# Tuning a helical minibinder against coelacanth TNF

The target was tumor necrosis factor, an inflammatory cytokine, from the coelacanth Latimeria chalumnae. The site was a surface of beta strands and adjoining loops, mixing aromatic and basic side chains.

Target sequence: FFLCEEGNPEAQKQTSNKSQKSAAHLVGETNADGKLIWVGDVDHAFLRTMKLVNNSLVIPEDGLYFVYSQVVFRGSSCPYTLLTHEILRFSDSYPVEVPLLSASKSICSIETGSHHHQHRPHHWHKSIYQGAVFSFNRGDKLSTLTEHVSLLDLEQGKTFFGAFAL

Starting binder, 66 residues: NEAVLRAVAAIAAYYRNYKDEMDEEDKKEIKAFLRQLKSVVEQMKEDDPDSKALDEALQILDELLS

This is the structural model for those sequences.
């Protein structure tokens, strides 16, 4: 650990207290069961003051946080289903996972009322980018729920999940 | 604010590494996300106007959005 940050970092500069804000930027991988897991120790991924416990980010202090995630789906045929990605919160005061942000995308669309013929691509990519500011309490846990994990493009850095304190 | 800069730099590395693989719609969406991120950092800068780290984060975001 940092040695002795000696306990008085705030004595150094008043503005440096603001630079001690917590943050994390995680990248996605799959485990042996084919589930999406977040990792914080490869490439540009990191954790500062936030902890990753049971695939959830743990909020270390009450406050406002920007929470964000991005996933890329890809495939070689039309899935004919919604591709869904959600960011969830779990709190001690309301101990169920509650969606904070949810987005769905469809790859295949059908032209209606038109004789216009559009060809669907053989190979497709679709991204979901989500972010917003939320107020959290210490101990709140942030996680994600992603449908169709087998369609995620987990090439390094393409799928990420993070937060930082304001 | 160093942690915020580090998060912005990670997102910038993603964009720089993969922008040539993005189609027009995907570029449009990530730029909308980057504008949202810039707005958040600008709000933080109002509360900490002397922060060098936030200035660097905004400089990165301006470069990506240019």
């Amino acid at each position: 650990f940092f040695l002795c940050e000696e306990g008085n970092p705030e004595a150094q500069k008043q503005t440096s207290n603001k630079s001690q804000k917590s943050a994390a930027h995680l990248v996605g991988e799959t485990n042996a069961d084919g589930k999406l897991i977040w990792v914080g120790d490869v490439d540009h991924a990191f954790l500062r003051t936030m902890k990753l416990v049971n695939n959830s980010l743990v909020i270390p202090e009450d406050g406002l946080y920007f929470v964000y995630s991005q996933v890329v789906f890809r495939g070689s045929s039309c899935p004919y289903t919604l591709l869904t990605h959600e960011i969830l919160r779990f709190s001690d005061s309301y101990p169920v996972e509650v969606p904070l942000l949810s987005a769905s995308k469809s790859i295949c669309s059908i032209e209606t009322g038109s004789h216009h013929h559009q060809h669907r691509p053989h190979h497709w990519h679709k991204s979901i980018y989500q972010g917003a500011v939320f107020s959290f309490n210490r101990g709140d846990k942030l996680s994600t729920l992603t449908e169709h994990v087998s369609l995620l493009d987990l090439e390094q850095g393409k799928t990420f999940f993070g937060a930082f304190a304001l | 604010n160093e942690a915020v800069l580090r998060a912005v730099a990670a997102i910038a590395a993603y964009y720089r590494n993969y922008k040539d693989e993005m189609d027009e719609e995907d570029k449009k969406e990530i730029k909308a996300f980057l504008r949202q991120l810039k707005s958040v950092v600008e709000q933080m800068k109002e509360d900490d106007p002397d922060s060098k780290a936030l200035d660097e984060a905004l400089q990165i975001l301006d470069e990506l959005l240019s």

Every structure and binding outcome here came from computational prediction, not measurement. Each mutant was built on and compared with the parent, the best design up to that point.

## Helix 1 and the aromatic patch

The first mutant was R6Q/M22E. In helix 1, R6 lay against target F46, close to the like-charged target R48, while loop residue M22 grazed target Y129. The variant was predicted to bind more strongly and became the parent. Q6 kept the F46 contact and hydrogen-bonded to R48, whereas E22 found no stable partner. Removing charge repulsion probably helped, though neither change was tested alone.

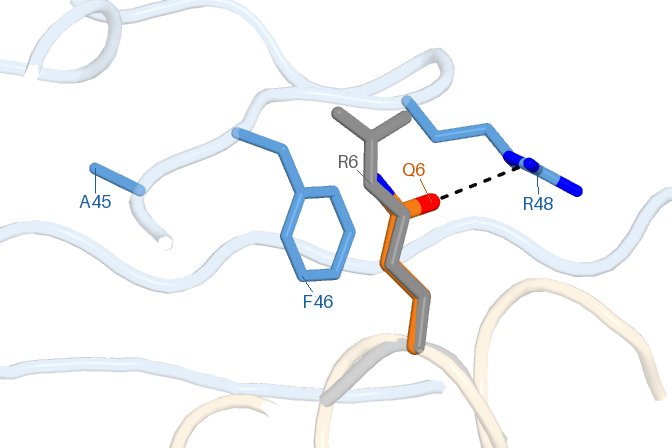
R6Q beside target F46 and R48, with the old side chain gray, the new one orange and target residues blue. The close-ups each come from a single predicted structure, whose polar contacts are dashed; a bond that most other predictions lack is treated as absent in the text.

E21K/L37Y changed a helix 1 glutamate hydrogen-bonded to target H125 and a helix 2 leucine resting on target F66 and F164. With both in place, modelled engagement was worse. Y37 added target Y68 to its contacts, but K21 lost its partner and binder D23 lost its salt bridge to target K126. Lysine may have suited that basic edge poorly.

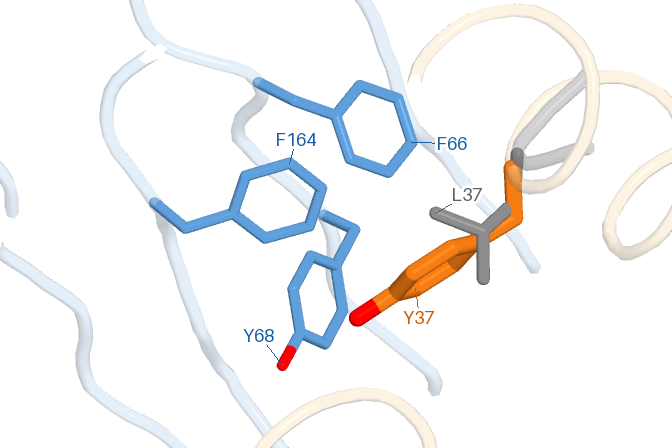
L37Y with target F66, Y68 and F164.

In E2Q/E25K/L37A/V40R, E2 had brushed target S19 and R48, and E25 target K126. L37 and V40 had covered target F66 and F164, with V40 also reaching target L166. The binder was predicted to hold the target far less firmly. No reliable pose emerged, but shrinking one hydrophobic side chain and charging its neighbor plausibly spoiled the nonpolar patch.

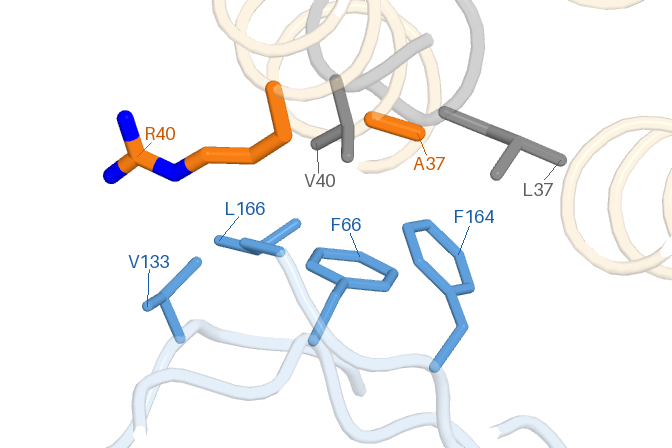
V40R and L37A with target F66, V133, F164 and L166.

## Charged edges and helix packing

E29K/A32W replaced E29, which formed a salt bridge with target K105 and leaned on target Y129, and A32, which had no lasting contact. If these changes were made, the prediction ran, binding would be far worse. K29 put a positive charge beside K105, a likely penalty. W32 only skimmed target G131, while binder Q36 lost its hold on that residue's backbone and on target F66.

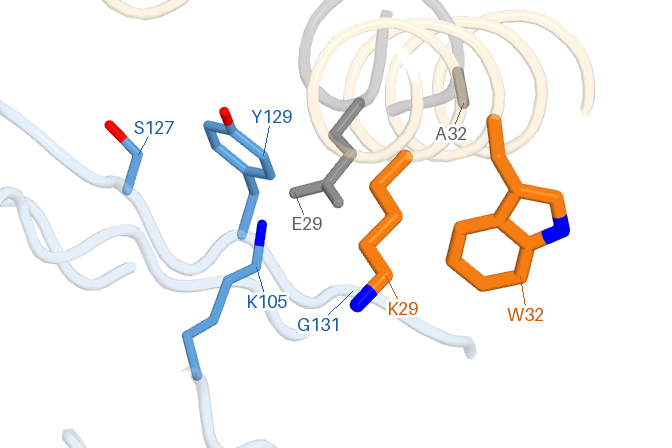
E29K and A32W with target K105, S127, Y129 and G131.

N1L/D23E altered N1, whose backbone hydrogen-bonded to that of target S19, and the loop's D23, which paired with target K126. Introducing them decreased predicted affinity. L1 kept the backbone bond and added contact with target K21, but E23 hardly reached K126. Keeping the charge apparently did not preserve the salt bridge's geometry.

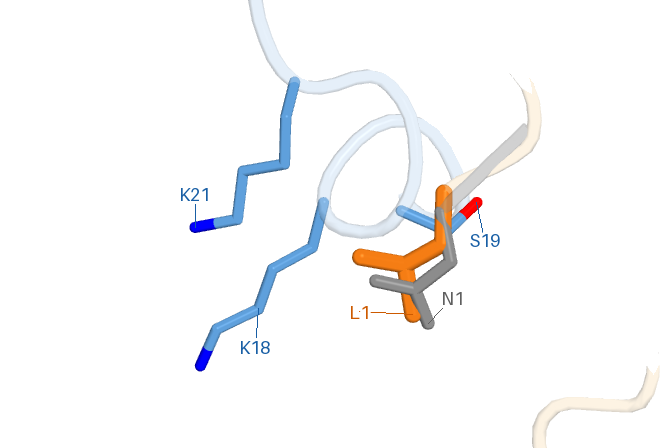
N1L with target K18, S19 and K21.

Next came A13V/Y18F/A32G/V40L. A13 touched target H44, Y18 grazed target V72, A32 was free, and V40 sat on target F66, F164 and L166. Computed binding moved downward. V13 kept H44 and F18 met target K158, but L40 traded F164 for target V133, and binder M44 also lost F164. Leucine may have fitted awkwardly, and glycine may have destabilized helix 2.

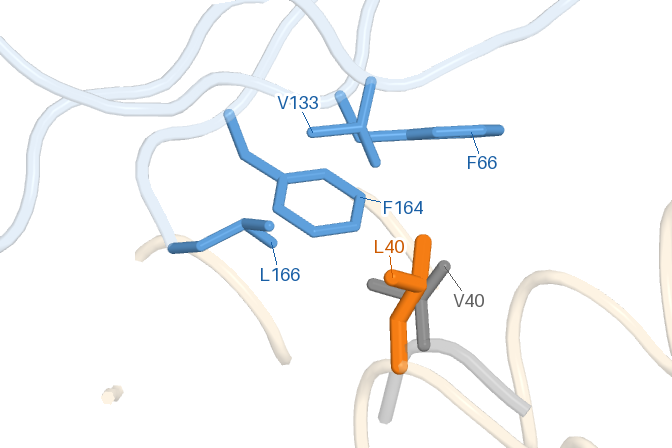
V40L with target F66, V133, F164 and L166.

E2N/Q6K/D23H/F33L removed E2's glancing contacts, Q6's bond to target R48, D23's bridge to target K126, and the F33 ring lying across target F66, Y68 and Y129. This variant was predicted to bind less strongly than the parent. K6 restored like charge beside R48, H23 merely brushed target H125, and L33 retained only Y129. Any of these could have contributed.

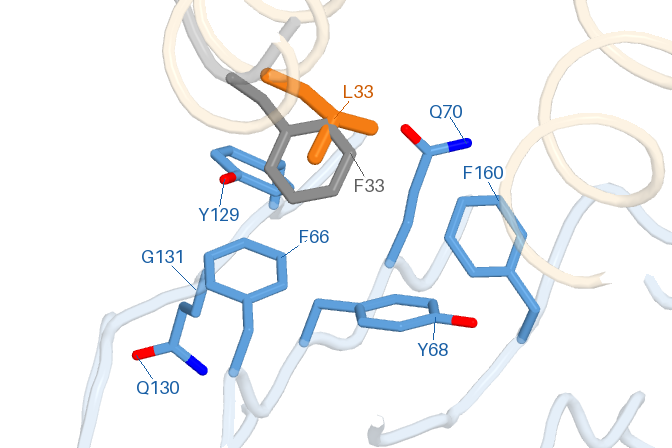
F33L with target F66, Y68 and Y129.

A3K/Q6M involved A3, which touched target R48, and Q6, which bonded to it and lay on target F46. With these in place, the target was engaged less well in the model. Both new side chains contacted F46, but M6 lacked the hydrogen bond and K3 brought positive charge near R48. That arginine seemed to prefer a neutral polar partner.

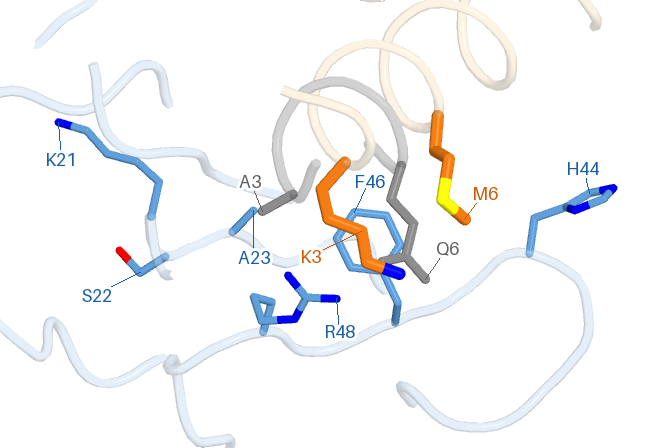
A3K and Q6M with target H44, F46 and R48.

## Helix 2 along the strands

E29R/V40N changed the partner of target K105 and the valine on target F66, F164 and L166. The binder's predicted grip became far weaker. The model could not place it with confidence, so charge repulsion and a polar amide on a greasy surface were only plausible explanations.

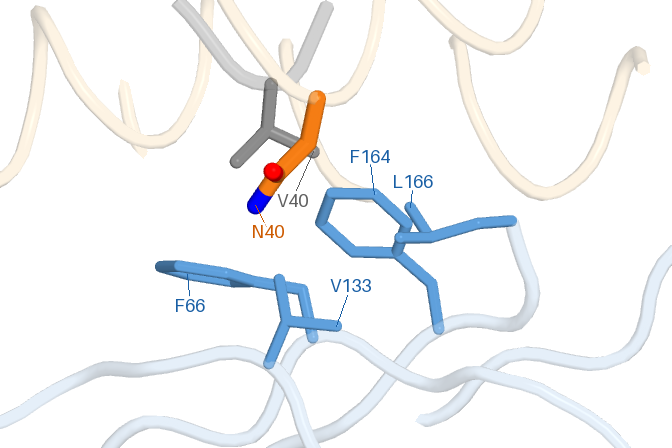
V40N with target F66, V133, F164 and L166.

D26L/E29Q neutralized two acids. D26 had bridged to target K126 and hydrogen-bonded to the side chain and backbone of target S127, while E29 paired with target K105. The expectation was that binding would be far worse. L26 just skimmed S127, and Q29 kept only its contact with target Y129. Losing these polar links was apparently costly even without a charge reversal.

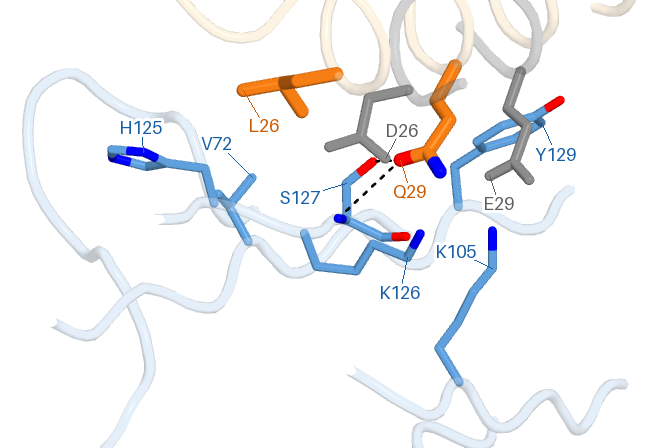
D26L and E29Q with target K105, K126, S127 and Y129.

A3G/D26E changed the alanine against target R48 and the aspartate tied to target K126 and S127. Introducing the pair increased predicted affinity, and this became the parent. G3 made only faint contacts. E26 kept the S127 hydrogen bonds and lay along K126 without the salt bridge, while binder Y15 and F33 gained target F160. A small shift in seating may have helped, but the contacts did not settle why.

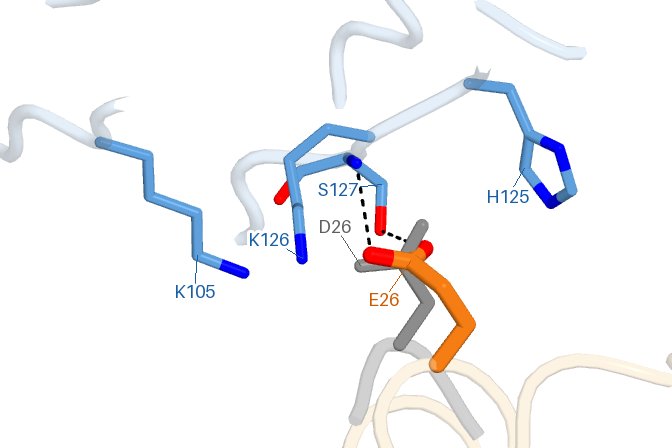
D26E with target K105, H125, K126 and S127.

## The middle of the site

In Q6R/Y14F/E26N/V40A, Q6 had bonded to target R48, Y14 touched target Q70 and K158, E26 held target K126 and S127, and V40 covered the patch around target F66. The predicted direction for binding was downward. R6 and N26 lost the hydrogen bonds, F14 exchanged Q70 for target G157, and A40 no longer reached target L166. The cost was probably shared.

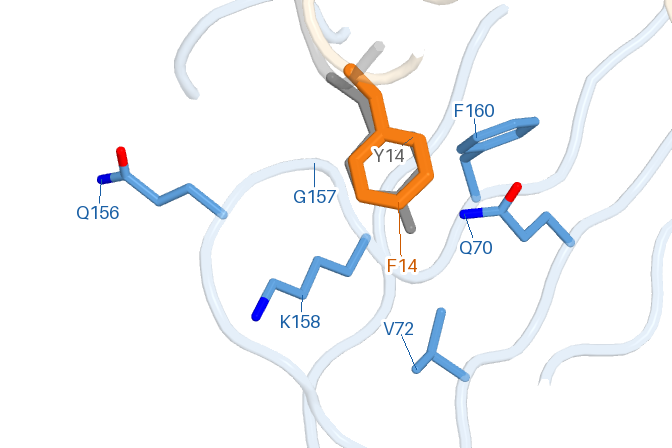
Y14F with target Q70, G157 and K158.

For E2H/E21R/E25D/F33K, E2 had grazed target R48, E21 bonded to target H125, E25 was unengaged, and F33 rested on target Y68 and F160. The variant was computed to bind less strongly. R21 had no stable partner, K33 touched only target Y129, and binder E26 lost part of its anchoring. Lysine was likely a poor substitute for a ring among aromatics.

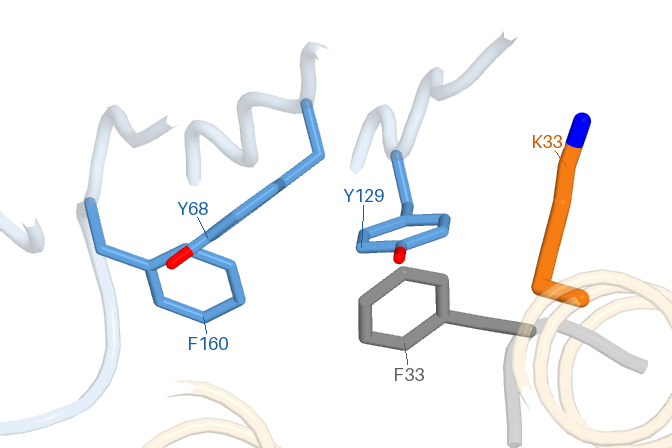
F33K with target Y68, Y129 and F160.

I11T/E21R/E26H/F33N replaced I11, on target Y68, along with E21 at target H125, E26 at target K126 and S127, and F33 on Y68 and target F160. With these in place, predicted engagement was worse. T11 made only light contacts, R21 was unpartnered, H26 moved to H125, and N33 reached only target Y129. A new bridge from binder E25 to K126 apparently could not compensate.

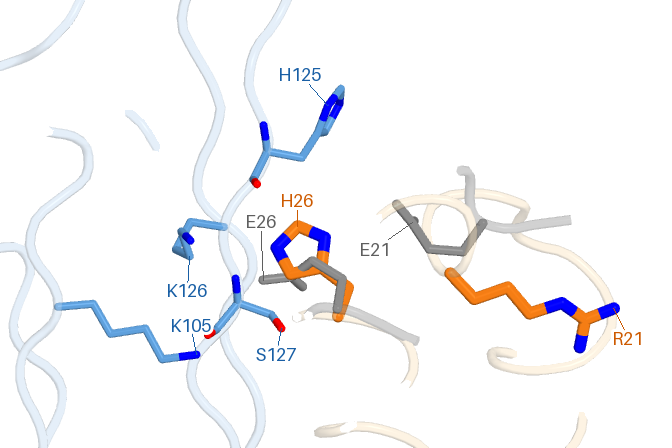
E26H and E21R with target H125, K126 and S127.

Q6M/I11S/F33Y/D48Y altered Q6 at target R48, I11 and F33 at target Y68, and loop residue D48, which paired with target K18. The modelled binder held the target far less firmly. M6 and Y48 kept contact but lost their polar links, S11 hardly engaged, and Y33 shifted to target Y129 and Q130. Binder A7 and A10 also switched partners, suggesting that helix 1 had slid.

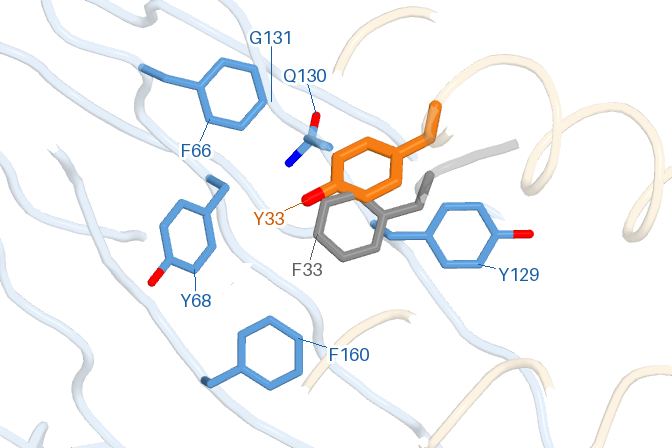
F33Y with target Y68, Y129, Q130 and F160.

In V4M/A10I/E29D/F33Q, V4 had touched target F164, A10 target H25 and H44, E29 target K105, and F33 target Y68 and F160. With these changes, binding was expected to be far worse. M4 and I10 kept their partners, but D29 lost the salt bridge and Q33 met only target Y129. Aspartate was perhaps too short to reach K105, compounding the loss of the ring.

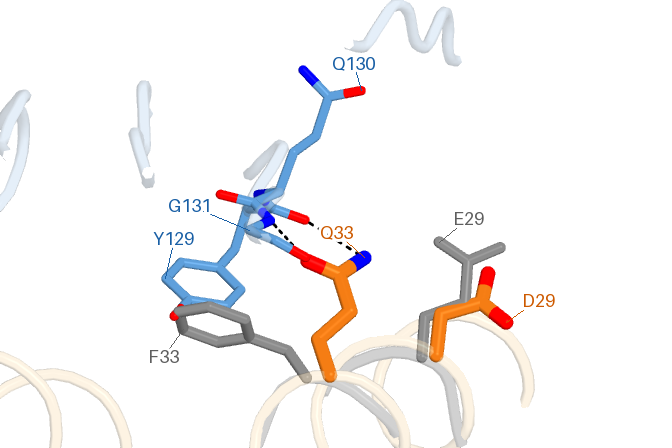
F33Q and E29D with target Y129, Q130 and G131, the old binder overlaid on the new pose.

N1E/Y14S/Y18I/I30Y changed N1, then backbone-bonded to target K18, and Y14, which lay on target Q70 and K158. Neither Y18 nor I30 had a lasting contact. Introducing the set increased predicted affinity, and it was kept. S14 hydrogen-bonded to Q70 and the target G157 backbone, I18 met target V72 and K158, and Y30 settled on target Y129, while E1 only grazed target K21. Binder N17 gained a bond to the target Q156 backbone, although binder Y15 lost its contacts. Smaller side chains may have let helix 1 approach this loop, but no change was isolated.

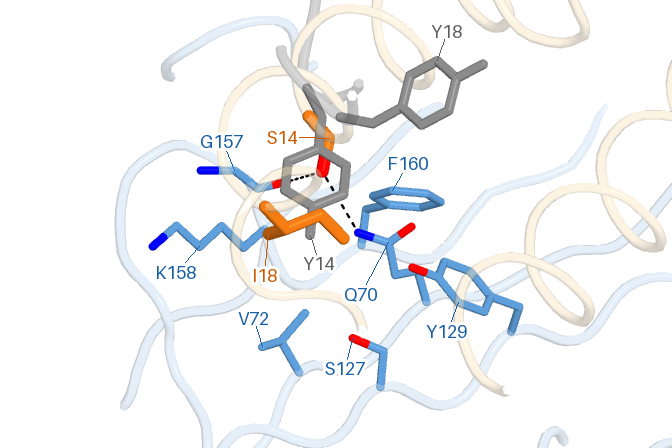
Y14S and Y18I with target Q70, V72, G157, K158 and F160.

## What the target wanted

The best design carried N1E/A3G/R6Q/Y14S/Y18I/M22E/D26E/I30Y. It was predicted to bind far better than the starting binder, with a confidently modelled interface.

Final sequence: EEGVLQAVAAIAASYRNIKDEEDEEEKKEYKAFLRQLKSVVEQMKEDDPDSKALDEALQILDELLS

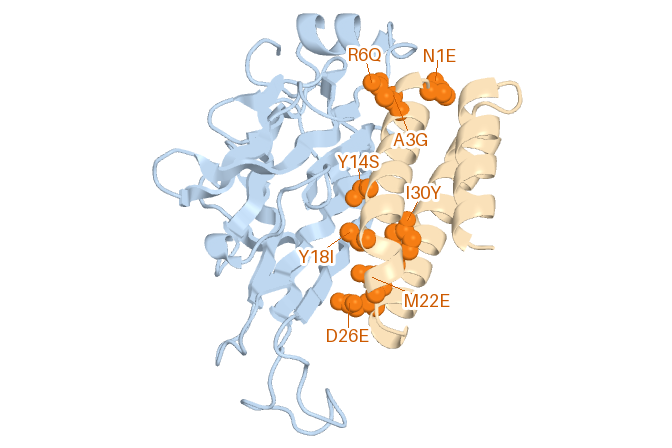
The final complex, with the target pale blue, the binder pale orange and side chains differing from the start as orange spheres.

The predictions favored a hydrophobic center. Binder I11 and F33 covered target Y68 and its aromatic neighbors, while binder L37, V40 and M44 covered the patch of target F66, F164 and L166. Every mutant replacing I11, F33, L37 or V40 fared worse, although always alongside other changes.

Along the basic edge, the models favored acids of the right length: binder D23 and E26 at target K126 and S127, and binder E29 at target K105. Binder E22 ended up hydrogen-bonded to target S127 and Y129. Neutral, polar Q6 suited target R48. The combination of a small hydroxyl at binder position 14, a branched hydrophobe at 18 and an aromatic at 30 suited the surface from the target K158 loop to Y129.

The predictions argued against positive charge facing target R48, K105 or H125, polar or undersized residues in the hydrophobic center, and assuming that aspartate and glutamate were interchangeable.